An arginine stands out at this site on the CRISPR-associated endoribonuclease Cas2 from Streptomyces: it sits on a strand whose backbone is open to pairing, beside a leucine-rich helix.

Target sequence: MDLLLTYDVDTTTPEGRRRLRRVAKLCEGHGIRVQKSVFEIVSDDKNLLMLLGKLDSIVNADCDSIRIYRLPHEGFESVQTLGIAEAQRHRDDLVL

Starting minibinder, 64 residues: QWVIDVKGLPRFFRRNSHLGEREHKRVLKRYLIDESGMSPSEAESLAELLVPYQRAKEAAEANQ

Co-folded model of the target and the binder:
Amino acid sequence: MDLLLTYDVDTTTPEGRRRLRRVAKLCEGHGIRVQKSVFEIVSDDKNLLMLLGKLDSIVNADCDSIRIYRLPHEGFESVQTLGIAEAQRHRDDLVL
Amino acid sequence: QWVIDVKGLPRFFRRNSHLGEREHKRVLKRYLIDESGMSPSEAESLAELLVPYQRAKEAAEANQ
């Protein structure tokens, strides 16, 4: 299943900046960064469960915001792209 | 299509941790349908995996 993960972590404190780095590193292990705080993740139910559990151990519920959206089937291929010159892809697209 | 709020879901989970595991699954399934817009089958599949996993994780953390 194709997921879009967005986050907004409070970075006004050193602890918040550390949480931001931990969230970003976690997301890089699960998918591809497409914007500063937006990741495209190809997942299944087990990997989603692990991701949710790890995010819960990092997030400060009082000041952080993280949302995970499920896209429709073939969701990443249907994403409209404006102004992006070098978008990375999840597929094994090699130069042909 | 659905959306999970990573703040709301853990709060709802912990609020209902006093329930037996079966009832915890049922209320979490309903939460996922109502708040995240999941289909009943998706919500059931996720609740069946999430509830035992998170309960075991929290029990292990309480013993540390």

All structures and binding outcomes here were computed, not measured.

At the start, binder residues W2, I4 and V6 made backbone hydrogen bonds to that arginine, target R70, and to target I68 and I66, respectively. The binder's first helix formed salt bridges with target D56 and D62, and its third lay along the target's helix.

Trial 1 put W2->Q and V6->M on the binder, and predicted binding fell below the starting design's. Binder W2, in the N-terminal loop, had rested against target L3, L48, I68 and R70, and V6, in the first helix, against target L55, I66 and I68. The variant could not be placed reliably. Glutamine probably covered that greasy patch poorly, though methionine may have contributed.

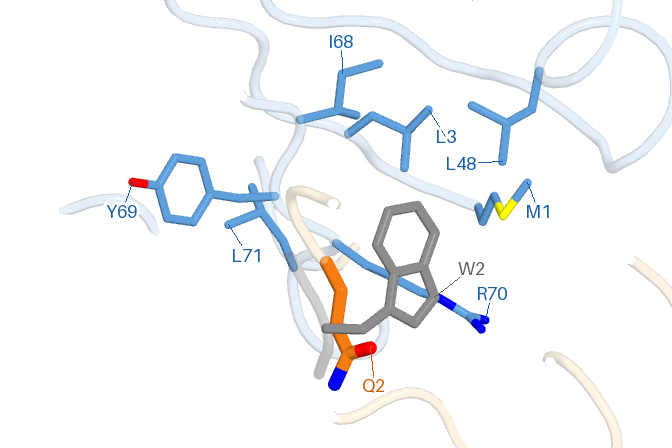
W2->Q laid onto the earlier pose near target L3, L48, I68 and R70, with the old side chain gray, the new one orange and target residues blue. These views use one predicted model apiece and draw its polar contacts as dashes; the discussion ignores those that don't recur across predictions.

With I4->V and E42->R in place in trial 2, modelled binding fell. Binder I4, on the short strand, had touched target L52, while E42, in the third helix, had paired with target R70. No dependable pose emerged, so either the shorter side chain or the charge reversal could have been responsible.

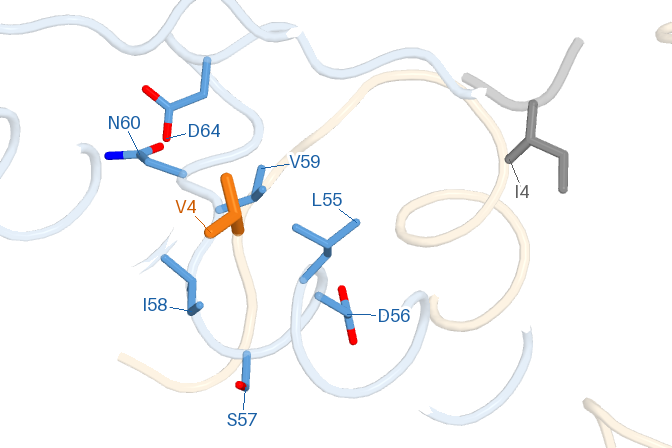
I4->V laid onto the earlier pose, with target L55, D56, S57 and D64.

Trial 3's mutant, E42->Y with L50->W, showed greatly enhanced predicted binding and became the incumbent. Binder position 42 traded its salt bridge for a hydrogen bond and packing with target D45, while W50, further along the third helix, kept the contact with target L49. Binder I4 gained target L48, binder L46 gained target D45 and L49, and binder K57 lost its hydrogen bond to target G53. Removing an acid near target D45 may have let the helix settle, but neither substitution was tested alone.

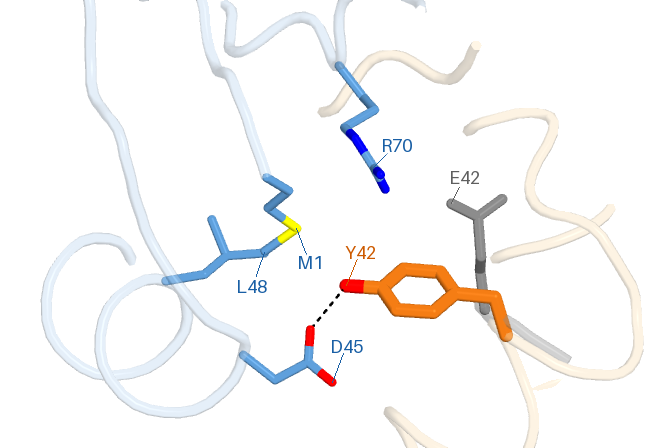
E42->Y with target M1, D45, L48 and R70.

Under P10->F and L46->F in trial 4, predicted affinity went up, and both were carried forward. In the binder's first helix, F10 kept proline's contact with target D56 and added target L52. From the third helix, F46 kept target L49 and exchanged target D45 for L52, although binder I4 lost target L48. Two rings converging on one leucine plausibly buried more hydrophobic surface.

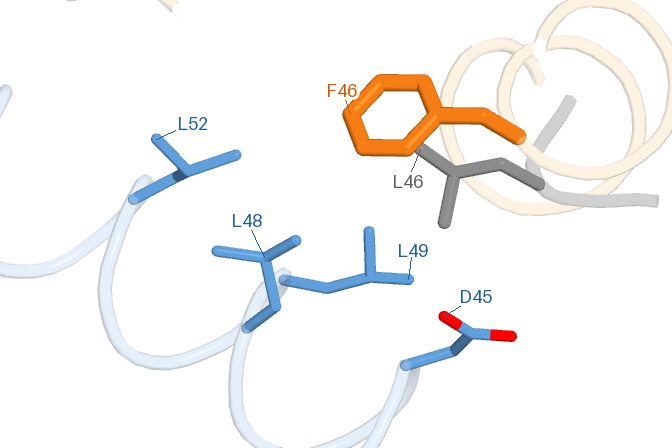
L46->F with target D45, L48, L49 and L52.

Trial 5 introduced Q1->E and R14->Y, and computed binding was far below the incumbent's. At the binder's N-terminus, E1 kept glutamine's contacts with target R70 and P72 and added a salt bridge to that arginine. In the first helix, Y14 offered target D56 only a hydrogen bond where arginine had formed a salt bridge. Losing that charge pair may have been costly, but with other contacts gained, the size of the drop was not well explained.

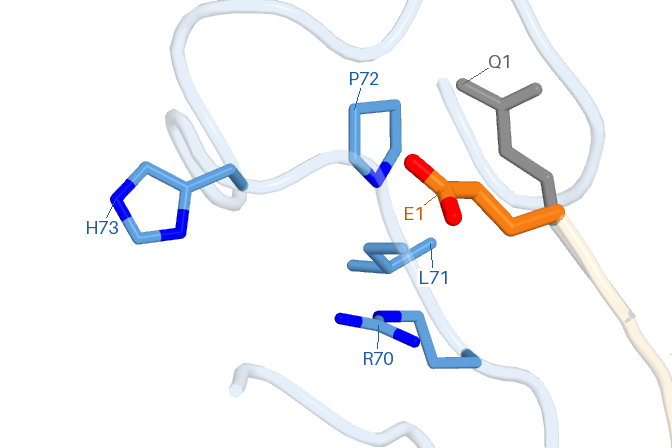
Q1->E with target R70, L71, P72 and H73.

With Y53->I and K57->E in trial 6, predicted binding stayed level, and the incumbent stood. In the binder's third helix, Y53 had only grazed target L49 and M50, and K57 target G53. Isoleucine still brushed target L49 and glutamate found no lasting partner, so there was apparently little to lose.

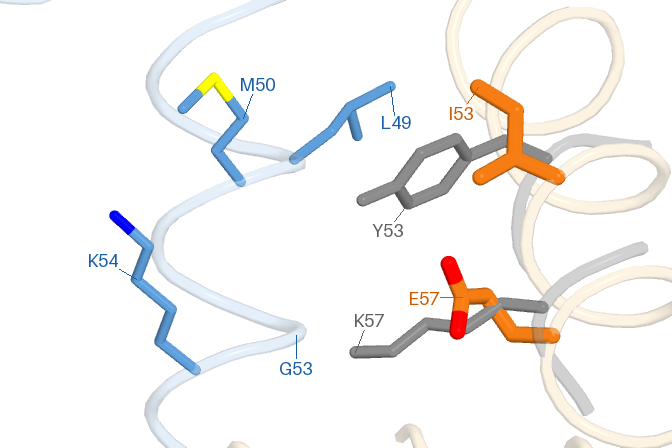
Y53->I and K57->E with target L49, M50, G53 and K54.

The W2->Q, V6->I mutant of trial 7 had sharply diminished binding in the prediction. It lacked a trustworthy pose, whereas binder W2 had covered the patch around target L3 and L48, and binder V6 had met target L52, L55, I66 and I68. Suspicion again fell on losing the tryptophan, but both trials with glutamine there also enlarged binder position 6.

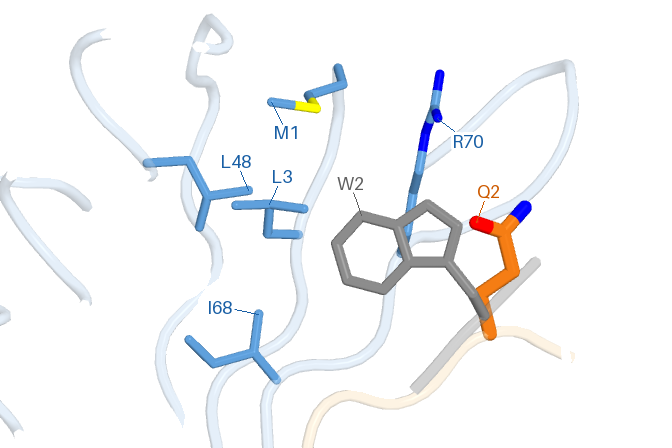
W2->Q with target M1, L3, L48, I68 and R70.

Under Q1->W and W2->Y in trial 8, modelled affinity went down steeply. Binder W1 merely brushed target R70, giving up glutamine's backbone bond to it and the contact with target P72. Binder Y2 held on to target R70 but lost target L3, L48 and I68, and binder V6 and L9 came off target L52. A smaller ring seemed unable to span the patch, and a tryptophan next door did not compensate.

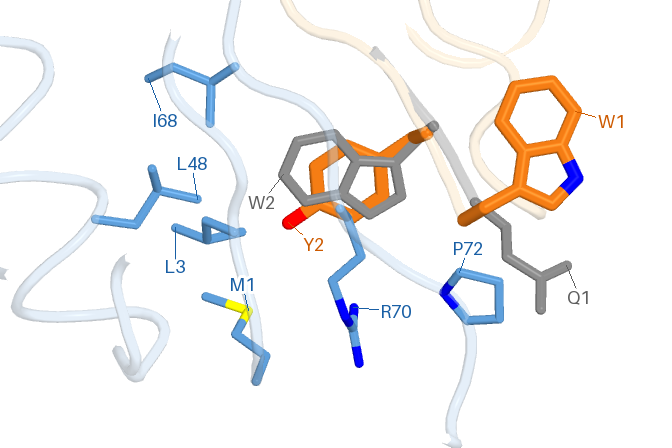
W2->Y and Q1->W with target L3, L48, I68, R70 and P72.

Trial 9 placed K7->Y and L49->F on the binder, leaving predicted binding far down on the incumbent. Binder K7, in the first helix, had lain against target A61 and hydrogen-bonded to its backbone; tyrosine only skimmed target A61, C63 and I66. In the third helix, binder F49 made slighter contact with target L49 than leucine had. Either ring may have been too bulky for its place.

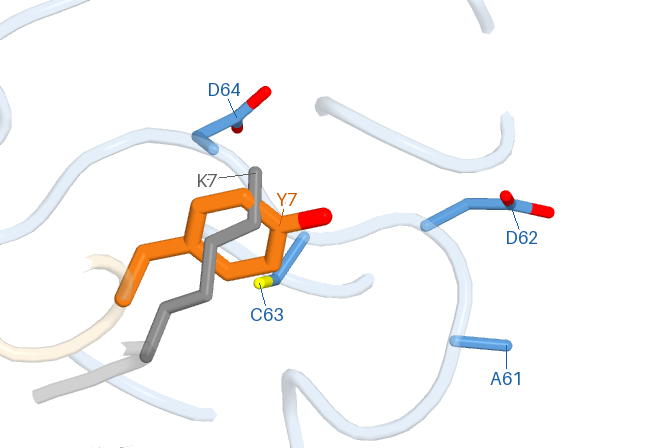
K7->Y with target A61, D62, C63 and D64.

With I4->V and L9->R in trial 10, computed binding fell a long way. Binder I4 had paired with the backbone of target I68, and L9, in the first helix, had leaned on target L52; the variant had no reliable placement. A charge beside that leucine was probably unfavorable, though valine at binder position 4 had now accompanied two losses.

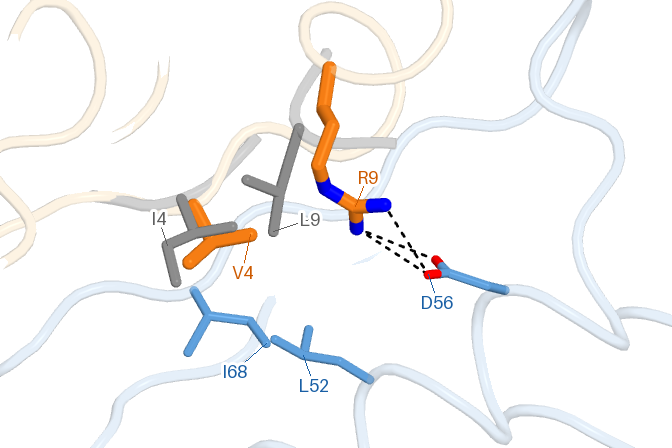
I4->V and L9->R with target L52, D56 and I68.

Trial 11's mutant, Q1->N with W50->L, had enhanced predicted binding and became the incumbent. Binder N1 lost the backbone bond to target R70 and only grazed target R70, L71 and P72. The restored binder L50 met target L49 as tryptophan had, suggesting that the large ring was unnecessary. Binder I4 gained target L52, F46 gained target L48, and Q54 hydrogen-bonded to target D56, while binder V3 left target R67, and V6 and L9 left target L52. This mixed exchange offered no clear explanation.

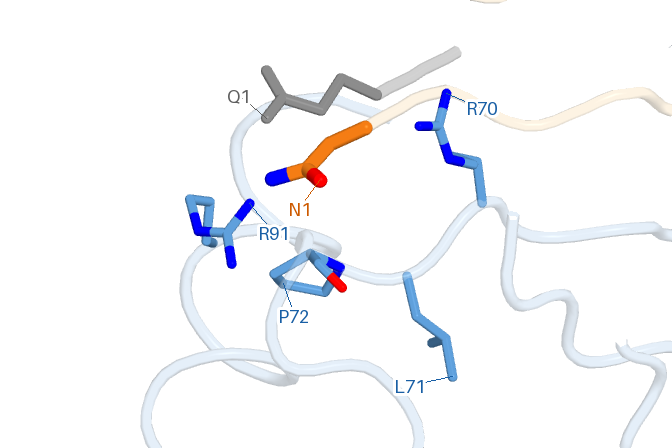
Q1->N with target R70, L71, P72 and R91.

Under W2->F and F10->P in trial 12, expected affinity dropped heavily. Binder F2, like tyrosine before it, retained target R70 but lost target L3, L48 and I68. Binder P10 kept target D56 but not L52, and binder R11 lost its bonds to target A61 and D62. Both substitutions removed hydrophobic contact, so both may have contributed.

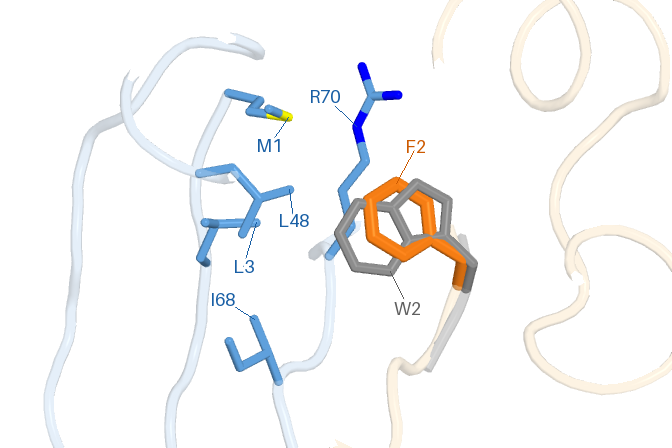
W2->F with target M1, L3, L48, I68 and R70.

Trial 13 made E48->D and R55->K in the binder's third helix; predicted binding was flat, and the incumbent remained. Neither position engaged the target steadily before or after, and both kept their charge. Binder R11 again let go of target A61 and D62, this time without evident cost.

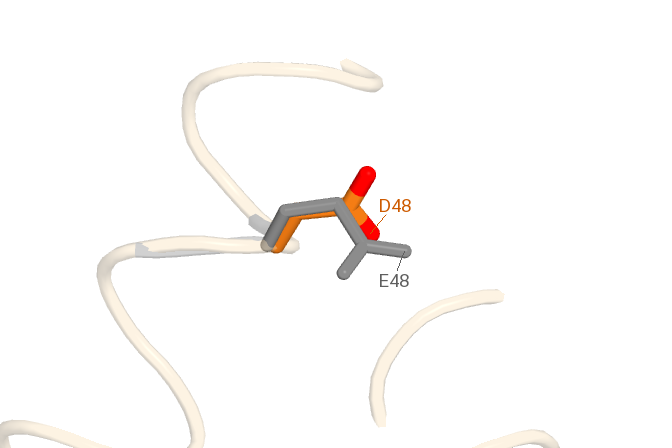
E48->D, with no target residue close enough to draw.

With D34->N and Q54->M in trial 14, modelled binding stayed level, and neither was kept. Binder position 34, in the second helix, had no steady partner in either form. Binder M54 lost glutamine's hydrogen bond to target D56 and only brushed target G53 and D56. That bond was perhaps worth little, or was offset by binder F46 regaining target L49.

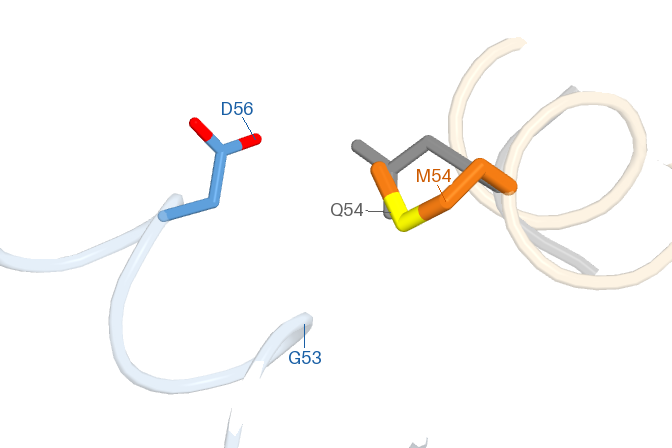
Q54->M with target G53 and D56.

The N1->S, R11->K mutant of trial 15 preserved predicted binding without displacing the incumbent. Binder S1 recovered the backbone bond to target R70, while K11, in the first helix, lost arginine's hydrogen bond to target A61 and salt bridge with target D62. Binder K7 picked up a bond to the backbone of target A61, possibly in compensation.

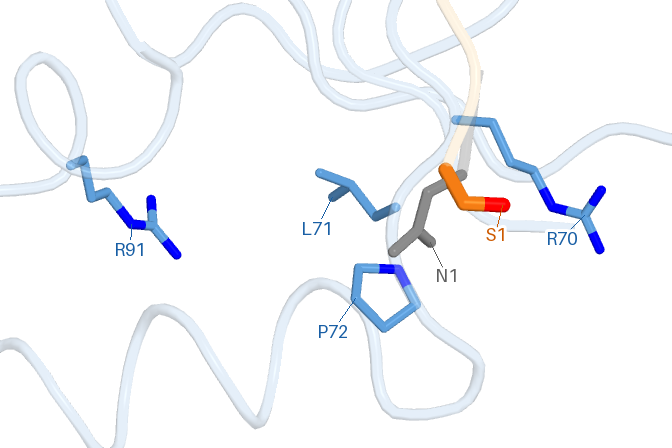
N1->S with target R70, L71, P72 and R91.

Under Y42->A and L50->F in trial 16, computed affinity held steady, and the incumbent stayed. Binder A42 gave up tyrosine's interactions with target D45, which binder L49 now touched, and binder F50 sat against target L49 as leucine had. The tyrosine therefore looked dispensable, and trial 3 may have owed more to losing the glutamate than to gaining that ring.

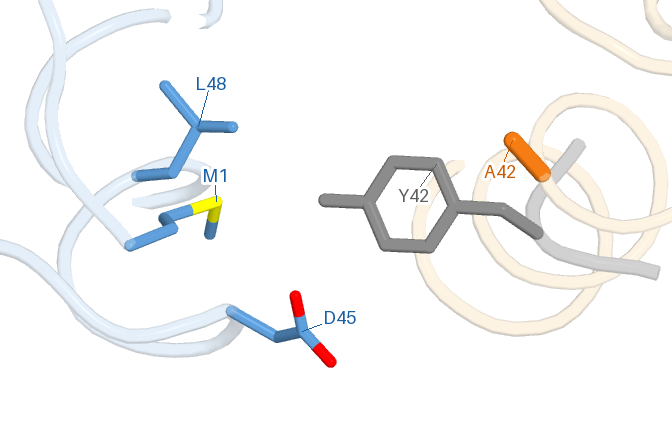
Y42->A with target M1, D45 and L48.

Trial 17 put L32->F and E48->D on the binder; predicted binding was flat, and neither was adopted. These positions, in the second and third helices, made no lasting target contact before or after, which probably explained the tolerance. Binder F46 added target D45 and L49 to no apparent benefit.

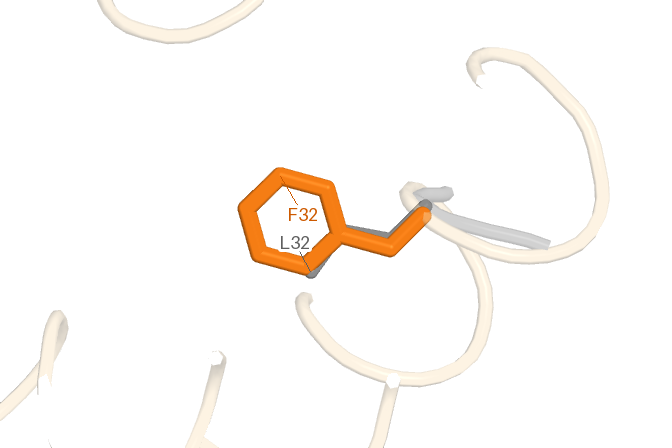
L32->F, with no target residue close enough to draw.

The best design overall came from trial 11. It differed from the start by Q1->N, P10->F, E42->Y and L46->F, and was predicted to bind far better, with a confidently modelled interface.

Final sequence: NWVIDVKGLFRFFRRNSHLGEREHKRVLKRYLIDESGMSPSYAESFAELLVPYQRAKEAAEANQ

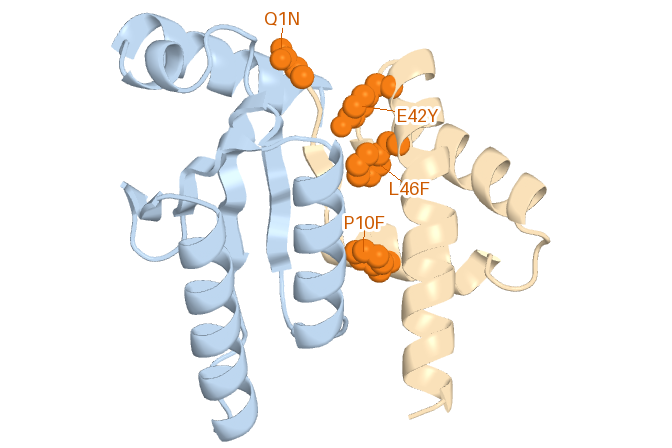
The final complex, with the target pale blue, the binder pale orange and side chains that differ from the start as orange spheres.

The predictions favored a binder whose positions 2, 4 and 6 paired with the backbone of target R70, I68 and I66. Tryptophan at binder position 2 was the only residue tried there that was seen to cover target L3, L48 and I68, and the best designs kept isoleucine at 4 and valine at 6. They also carried phenylalanines at binder positions 10 and 46 around target L52, a hydrophobic residue at 50 against target L49, lysine at 7 beside target A61, and arginine at 14 opposite target D56. Uncharged residues suited binder position 42 and small polar ones position 1, while 11, 53, 54, 57 and the positions tested outside the interface tolerated change. Although substitutions always came in pairs, the predictions argued against replacing binder W2, shortening I4, enlarging V6, putting a charge at 9, or introducing aromatic rings at 1, 7, 14 or 49.